Reshaping a nanobody interface against a Fulvivirga VOC family protein

The surface this nanobody covers on its target, a VOC family protein from Fulvivirga, is made of helices, their neighboring loops and a little strand. Charged side chains lie beside hydrophobic ones, and exposed backbone offers partners for hydrogen bonds.

Target sequence: MKKLLIIPILLIAGMLNAQTFDFELDHTAVVVTDLDKSVAFYKDVLQLKEIKAPGDKEKIRWFTLGNFDQLHLIKADEMPDIKTRSVHFSLNTQKFDAFVASLESKGVIYTDWPGENFKQSKRPDGVRQVYIQDPDGNWIELNDAKYPSK

Starting nanobody sequence: QVQLVESGGGLVQAGGSLRLSCAASGRTFSDYDMGWFRQAQGKEREFVATIFSSDGTTYYTNSVKGRFTISRDDATNTVYLQMNSLKPEDTAIYYCAADRARNYRQSFNVVLMDYWGQGTQVTVSS

Folding the sequences together gives this model.
């Protein structure tokens, strides 16, 4: 019974030798003009936790997004006058309805994807989403996407 | 340096009306988006209404839409909140607030407001 050698080892080795770079998310950054005001927004509206940033605290402030992912606020003297919603970062939560209720209570204007105020949209994959702006007009998507923990 | 002073609060029966005023001093508030917040006993301060300086666009929290109307008079530096069809749930201290207007969509946030009034009590009896 000598018919067990069916799979060529060379094929498996070829796949293991393919070049990959194995990128993972590290951080995203946004430009702000008033660090203290922006830090208050990210702490109060999104309940993000500030972490120690290297360098000048008057120019850079950092937040954790969990799992070593980070948000960096970078101070600049001026901003573009117009921000496009197509350029944003996104956060998910399983407390989506409670979060949207908190936006309404705080007076934070949110939109659906088309930009209609106080409306939600649903992505083609069924995920509900809203969009907000920080004090400098940077766009942020908040959604209810749920992924396996592993 | 803006000072905000509310007036027009008081006791009113359910279904009644009140008009709140907020007088601004120190600078013209044409540079400011203006709004109203309220705080019921034992609750956090919550958004009620805003009026933007750029185009006069207004926004309301869902529980007051159709009953409350915000307006502004830049000649007298005054913002108003006309409150109709009042309910006991509207009982709160009402605060006028101001935030520096910007060129793009903004949010009122209780943490971000540049200036606050002292508040005026509204009590709606059943």
């Amino acid at each position: 019974m000598k018919k067990l050698l069916i799979i060529p080892i060379l094929l498996i080795a070829g796949m293991l030798n393919a070049q990959t770079f194995d990128f993972e998310l590290d951080h995203t950054a946004v430009v702000v003009t008033d660090l203290d005001k922006s830090v208050a927004f990210y702490k109060d509206v999104l309940q993000l936790k500030e972490i120690k940033a290297p360098g000048d605290k008057e120019k850079i402030r950092w937040f954790t997004l969990g799992n070593f992912d980070q948000l960096h606020l970078i101070k600049a003297d001026e901003m573009p006058d117009i921000k496009t919603r197509s350029v944003h970062f996104s956060l998910n939560t399983q407390k989506f309805d409670a979060f949207v209720a908190s936006l309404e209570s705080k007076g934070v204007i949110y939109t659906d994807w088309p930009g209609e105020n106080f409306k939600q949209s649903k992505r083609p994959d069924g995920v509900r989403q809203v969009y907000i702006q920080d004090p400098d007009g940077n766009w942020i998507e908040l959604n209810d996407a749920k992924y396996p923990s592993k | 340096q803006v000072q905000l002073v509310e007036s027009g609060g008081g006791l009113v029966q359910a279904g009644g009306s009140l008009r709140l005023s907020c007088a601004a001093s120190g600078r013209t508030f044409s540079d400011y988006d203006m709004g109203w917040f309220r705080q019921a006993q034992g609750k956090e301060r919550e958004f009620v209404a805003t009026i933007f300086s750029s185009d006069g666009t207004t926004y309301y929290t869902n529980s007051v839409k159709g009953r409350f109307t915000i307006s502004r008079d830049d000649a007298t530096n005054t913002v108003y909140l006309q409150m109709n069809s009042l309910k006991p749930e509207d009982t709160a201290i009402y605060y006028c607030a101001a935030d520096r207007a910007r060129n793009y969509r903004q949010s009122f946030n209780v943490v971000l407001m540049d200036y606050w009034g002292q508040g005026t009590q509204v009590t709606v009896s059943s």

All structures here, and all verdicts on whether a substitution helps, harms or preserves binding, are computed rather than measured.

At the start, the nanobody's framework residues Glu46 and Phe47 rest on target Ser105 and Gly107, while Phe52 and Tyr59 of CDR2 cover target Ile109. CDR3 supplies the rest, including salt bridges from Asp99 and Asp114 to target Lys37. Each round makes substitutions in the best nanobody so far, called the baseline, and is compared with it.

Round 1 tries Ser107Asn/Asn109Ala/Val111Ala in CDR3, and the model finds the variant less likely to bind. In the baseline, Ser107 lies against target Val108, Asn109 grazes the same area, and Val111 meets target Asp44. The alanines may leave this surface poorly filled, but the variant has no reliable pose to confirm it.

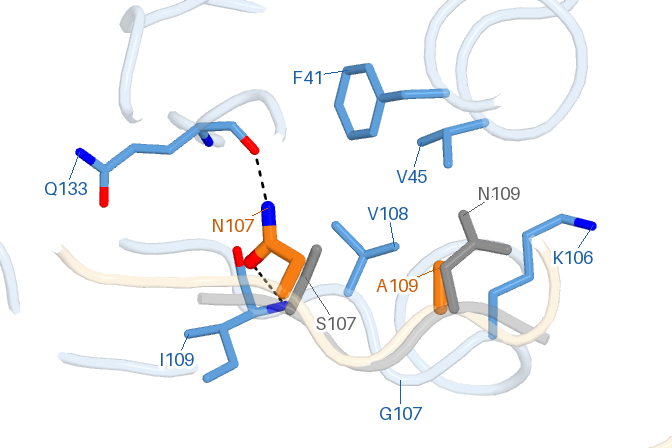
Ser107Asn and Asn109Ala near target Val45, Lys106 and Val108, with old side chains in gray, new ones in orange and target residues in blue. These views use one predicted model apiece and draw its polar contacts as dashes; the text goes by what most predictions agree on, which may be fewer bonds.

Round 2, Tyr59His/Tyr104Met, also lowers the predicted chance of binding. Tyr59 normally covers target Ile109, Asn117 and Phe118 and hydrogen bonds to that asparagine, while Tyr104 of CDR3 bonds to the target backbone at Pro135 and Asp136. The new contacts are uncertain, but histidine's smaller ring and methionine's lack of a hydroxyl could each be costly.

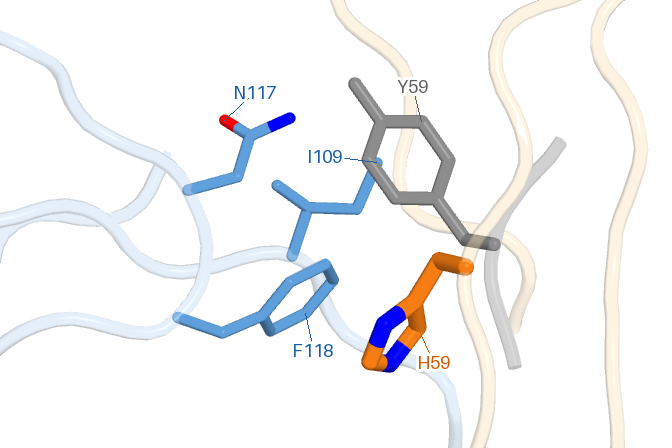
Tyr59His beside target Ile109, Asn117 and Phe118.

With Tyr59His/Phe108Asp in round 3, the nanobody is far less likely to bind, by the model, and cannot be placed with confidence. Phe108 of CDR3 only brushes target Lys106, Gly107 and Val108, so there is little direct packing to lose. A carboxylate near backbone carbonyls may add to any cost of the histidine.

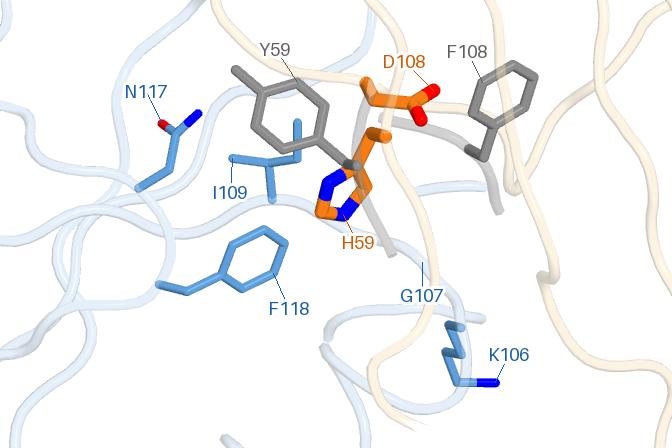
Tyr59His and Phe108Asp with target Lys106, Gly107, Ile109 and Phe118.

Round 4 introduces Phe108Arg/Asn109Phe and leaves the modelled likelihood of binding about the same. Glancing contacts become closer ones, with Arg108 against target Ile109 and Phe109 against the hydrophobic target residues Phe41 and Val45. However, the nanobody's Val111 comes away from target Asp44, so gains and losses may cancel. The starting design remains the baseline.

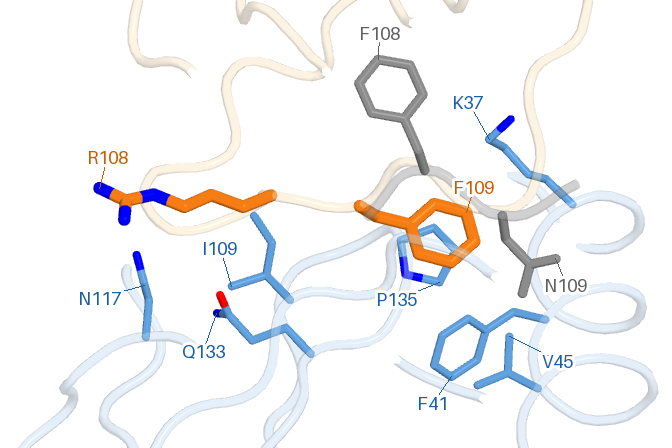
Asn109Phe and Phe108Arg near target Phe41, Val45 and Ile109, with the old binder laid onto the new pose.

Asn103Lys/Asn109Phe/Leu112Tyr, in round 5, makes binding less likely in the model. Baseline Asn103 is at the edge of the interface by target Asp81, whereas Leu112 sits against target Lys37 and Phe41. No dependable pose emerges. Since Phe109 is tolerated in round 4, one possibility is that adding a tyrosine crowds the same helix.

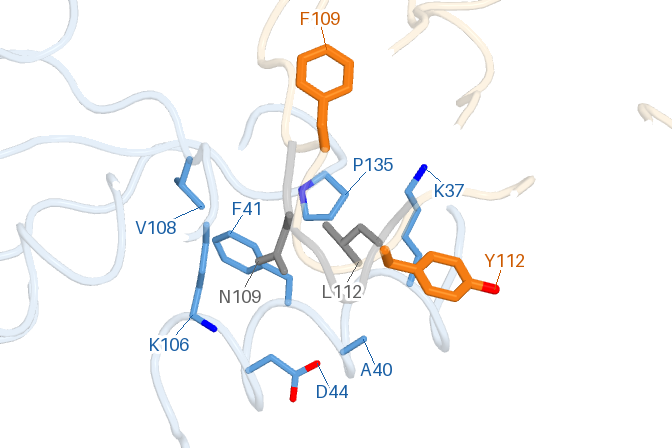
Leu112Tyr and Asn109Phe by target Lys37, Phe41 and Asp44.

Round 6 tests Arg105His/Phe108Lys/Leu112Ile, which is predicted to be about as likely to bind as the baseline. The pose shifts, bringing His105 onto target Ile82, while Lys108 stays peripheral. Ile112 keeps leucine's contacts, reaches target Ala40 and bonds through its backbone to target Lys37, suggesting that another aliphatic residue fits here. Other contacts are traded, including the loss of Tyr59's bond to target Asn117, and the variant is not kept.

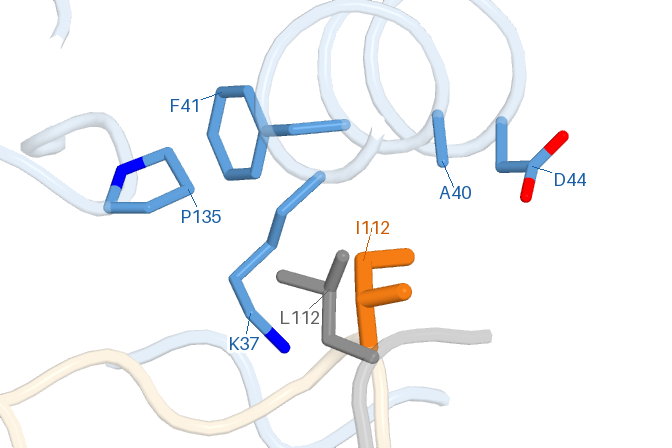
Leu112Ile among target Lys37, Ala40 and Phe41.

In round 7, Phe108Asn/Asn109Glu/Val111Lys sharply reduces the computed chance of binding. Glutamate brings a charge to a position near target Val45 and Val108, and lysine replaces the compact valine on target Asp44. Without a trustworthy pose the cause is unclear, but partly burying these charges could cost more than any pairing with the aspartate returns.

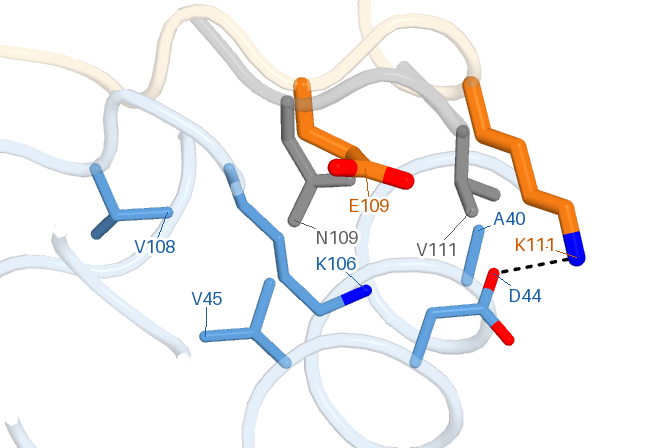
Val111Lys and Asn109Glu near target Asp44, Val45 and Lys106.

Round 8 combines Phe108Arg/Val111Ala, and the model rates binding far less likely, giving no firm placement. The same arginine is tolerated alongside Phe109 in round 4, which casts suspicion on trimming Val111 where it meets target Asp44. Alternatively, the arginine may need that phenylalanine beside it.

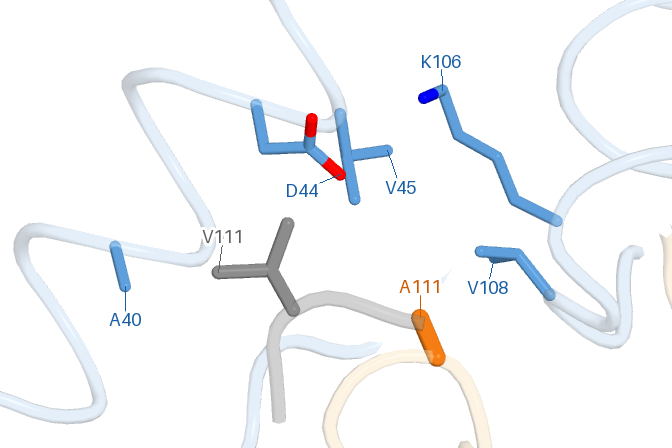
Val111Ala near target Ala40, Asp44 and Val45, with the variant laid onto the earlier design's pose.

Round 9 brings Asn103Lys/Phe108Asn, and this variant is more likely to bind, by the model. Position 103 trades a faint contact with target Asp81 for one with target Pro80, and Asn108 merely skims target Gly107. These contacts do not explain the gain. Both substitutions enter the new baseline.

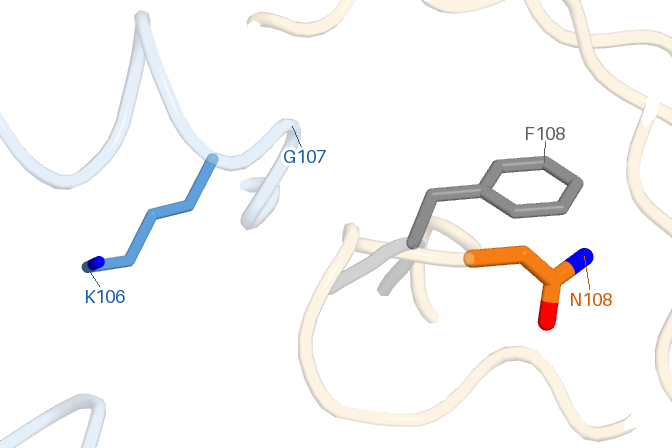
Phe108Asn beside target Lys106 and Gly107.

After Asn109Pro/Val110Ile/Met113Phe in round 10, predicted binding becomes much less likely. In the current baseline, Asn109 lies along target Lys106 to Val108, Val110 makes a backbone hydrogen bond with target Lys106, and Met113 has no lasting target contact. The variant's pose is unresolved, but proline restricts the backbone and lacks an amide hydrogen, so it could disturb this close approach.

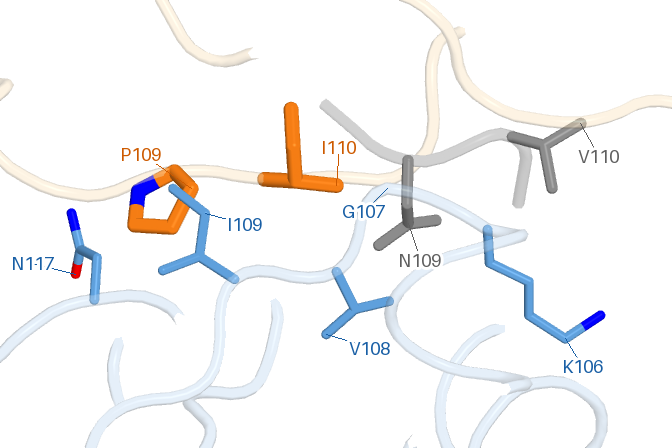
Val110Ile and Asn109Pro near target Lys106, Gly107 and Val108, with the variant laid onto the earlier design's pose.

Round 11, Gln106His/Val110Glu, likewise gives a nanobody the model considers far less likely to bind. Baseline Gln106 lightly touches target Ile109, Gln133 and Asp134, and Val110 leans on target Lys106. Glutamate might seem a natural partner for that lysine, but no convincing pose results, and the old contacts do not say which substitution is responsible.

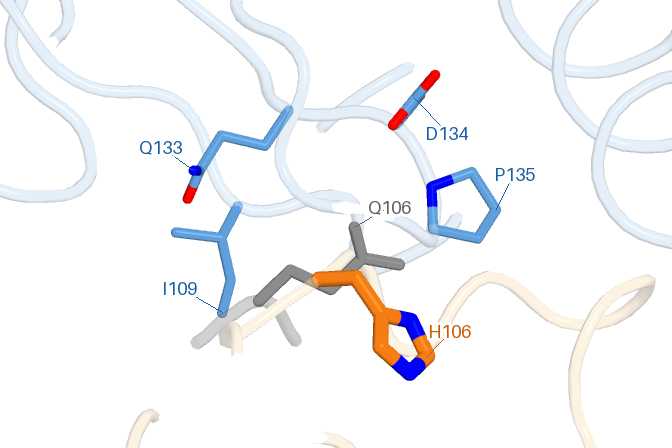
Gln106His with target Ile109, Gln133, Asp134 and Pro135.

Round 12 makes Asn109Tyr/Val110Asp/Val111Asn, and the modelled chance of binding falls steeply. The original residues span the target from Lys106 to the helix bearing Ala40, Asp44 and Val45. Enlarging the asparagine while making both valines polar plausibly spoils that fit, although the new arrangement cannot be established.

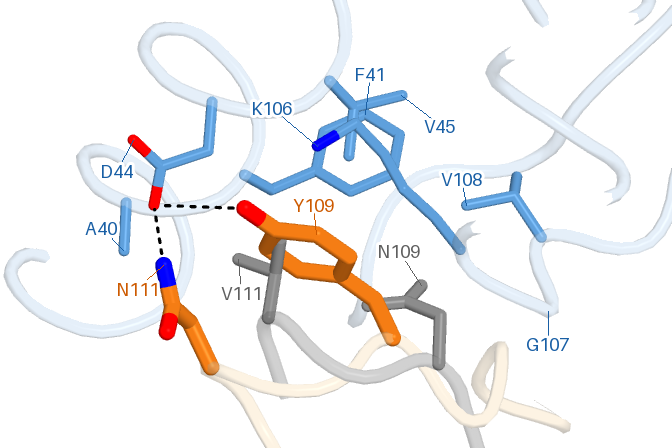
Asn109Tyr and Val111Asn near target Ala40, Asp44, Val45 and Lys106.

With Gln106His/Asn108Phe/Met113Phe in round 13, the nanobody is far more likely to bind, by the model. Where glutamine made only light contact, His106 hydrogen bonds to target Gln133 and rests against it and target Gly137. The restored Phe108 covers target Gly107 and Ile109 and pairs its backbone with that glycine. Phe113 still has no steady target contact.

Elsewhere, framework Glu44 gains a salt bridge to target Lys106, though it also nears the like-charged target Asp44. Some contacts disappear, including Tyr59's bond to target Asn117 and Val111's packing on target Asp44. Histidine and Phe113 each appear in earlier losing variants, so the benefit seems to depend on context. All three substitutions are carried forward.

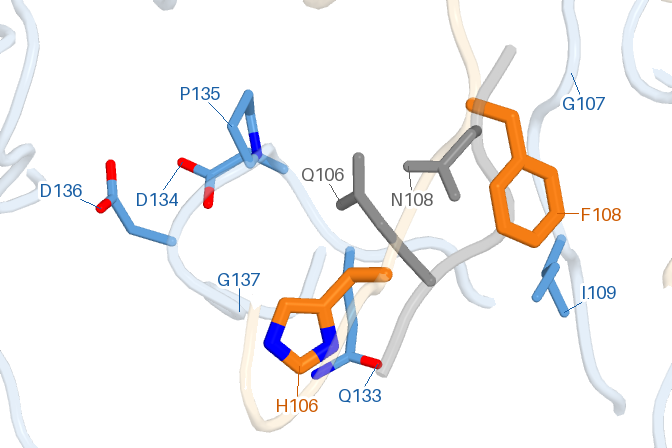
Gln106His and Asn108Phe with target Gly107, Ile109, Gln133 and Gly137.

Round 14 tries Tyr59Trp/Val110Glu, which raises the predicted likelihood of binding and becomes the baseline. Tyr59 by now packs only against target Ile109, and the larger tryptophan ring extends to target Phe118 as well. Glu110, like the valine it replaces, hardly touches target Lys106, and the nanobody's Lys65 loses a salt bridge to target Glu104. Broader hydrophobic coverage is a plausible source of the gain, though neither substitution is tested alone. Both substitutions from round 11 are now present, in different surroundings.

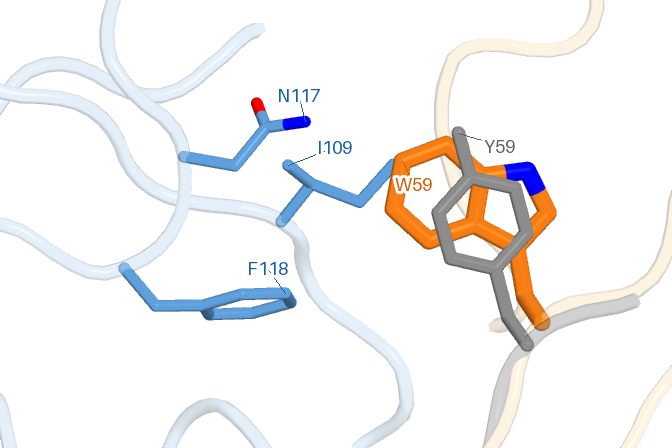
Tyr59Trp beside target Ile109, Asn117 and Phe118.

Trp59Tyr/Ser107Thr/Leu112Tyr, in round 15, leaves the nanobody much less likely to bind in the model, with no settled pose. Besides shrinking the ring that reaches target Phe118, it adds a methyl group where Ser107 bonds to the backbone of target Gly107. It also puts a bulky ring where Leu112 fits against target Lys37 and Pro135, so crowding is again a possible cause.

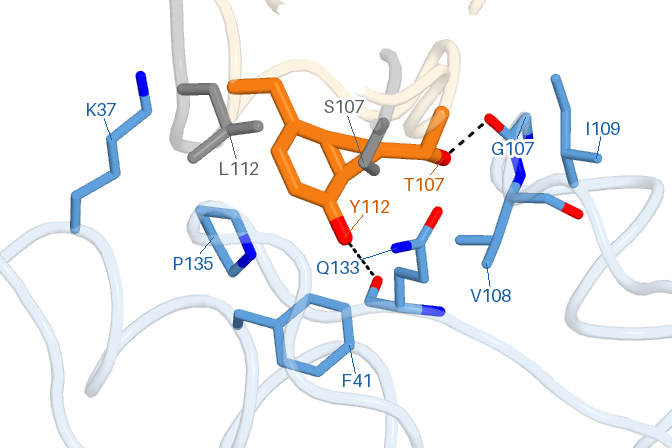
Leu112Tyr and Ser107Thr near target Lys37, Phe41, Gly107 and Pro135.

Round 16 tests Phe108Ala/Asn109Ala, and the computed prospect of binding drops greatly. Baseline Asn109 now lies against target Phe41 and hydrogen bonds to target Asp44 and the backbone of target Lys106. Both replaced residues also pair their backbones with target Gly107. The variant cannot be positioned reliably, but alanine could reproduce neither the asparagine's side-chain bonds nor the ring's broad contact with target Ile109.

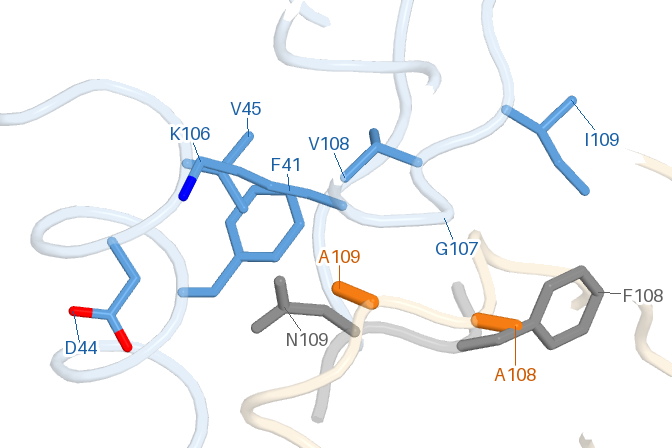
Asn109Ala and Phe108Ala with target Phe41, Asp44, Gly107 and Ile109.

In round 17, Trp59Tyr/Asn109Ala/Glu110Ile is far less likely to bind, according to the model. Tyr59 keeps target Ile109 but loses target Phe118, and Ala109 retains only faint contacts in place of asparagine's hydrogen bonds. Nearby, Ser107 loses its bond to target Gly107 and Val111 leaves target Phe41, suggesting a wider loosening of CDR3. Ile110 gains a backbone bond with target Lys106, apparently too little to compensate.

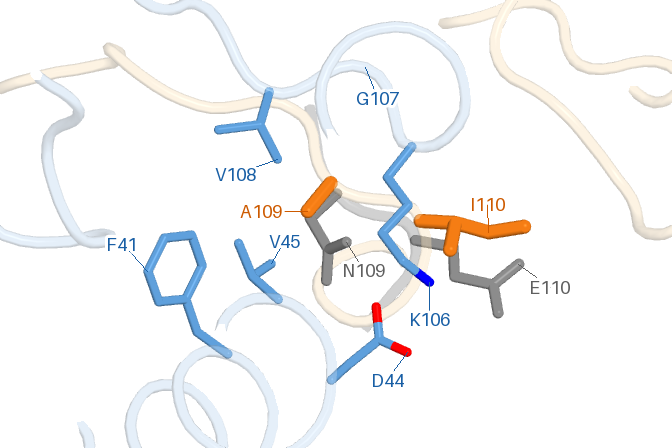
Asn109Ala and Glu110Ile near target Phe41, Asp44, Lys106 and Gly107.

The best design overall comes from round 14. It differs from the start by Tyr59Trp/Asn103Lys/Gln106His/Val110Glu/Met113Phe and is far more likely to bind, by the model, with a confidently predicted interface.

Final nanobody sequence: QVQLVESGGGLVQAGGSLRLSCAASGRTFSDYDMGWFRQAQGKEREFVATIFSSDGTTWYTNSVKGRFTISRDDATNTVYLQMNSLKPEDTAIYYCAADRARKYRHSFNEVLFDYWGQGTQVTVSS

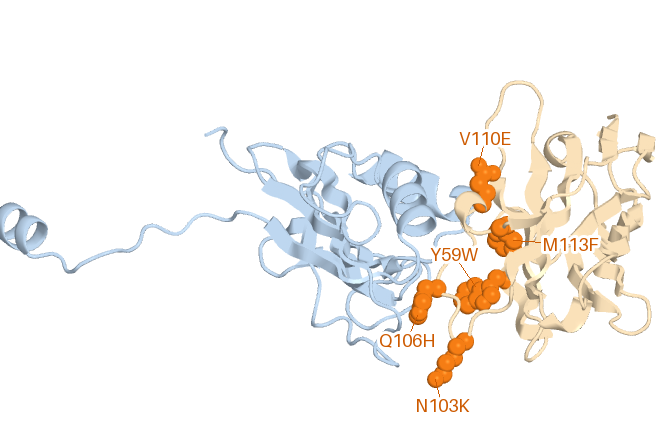
The whole final complex, with the target in pale blue, the binder in pale orange and side chains that differ from the start as orange spheres.

The predictions favor a binder that hydrogen bonds to the target backbone from Glu104 to Gly107 and covers the hydrophobic patches on either side. Framework Phe47 and Asn62 share this backbone recognition with a small Ser107, an aromatic Phe108 and a polar Asn109 in CDR3, although position 108 accepts other side chains in earlier designs. Compact aliphatic residues at binder positions 111 and 112 suit the helix around target Phe41. Tryptophan at 59 spans target Ile109 and Phe118, and histidine at 106 engages target Gln133. Salt bridges complete the site, joining binder Asp99 and Asp114 to target Lys37, binder Glu44 to target Lys106, and binder Lys103 to target Asp81.

The predictions disfavor variants with histidine at 59, alanine, proline or glutamate at 109, a smaller or polar residue at 111, or tyrosine at 112. Each of these is tested only in combination, so the safest reading is to preserve CDR3's hydrogen bonds and close packing, and to judge any substitution together with its neighbors.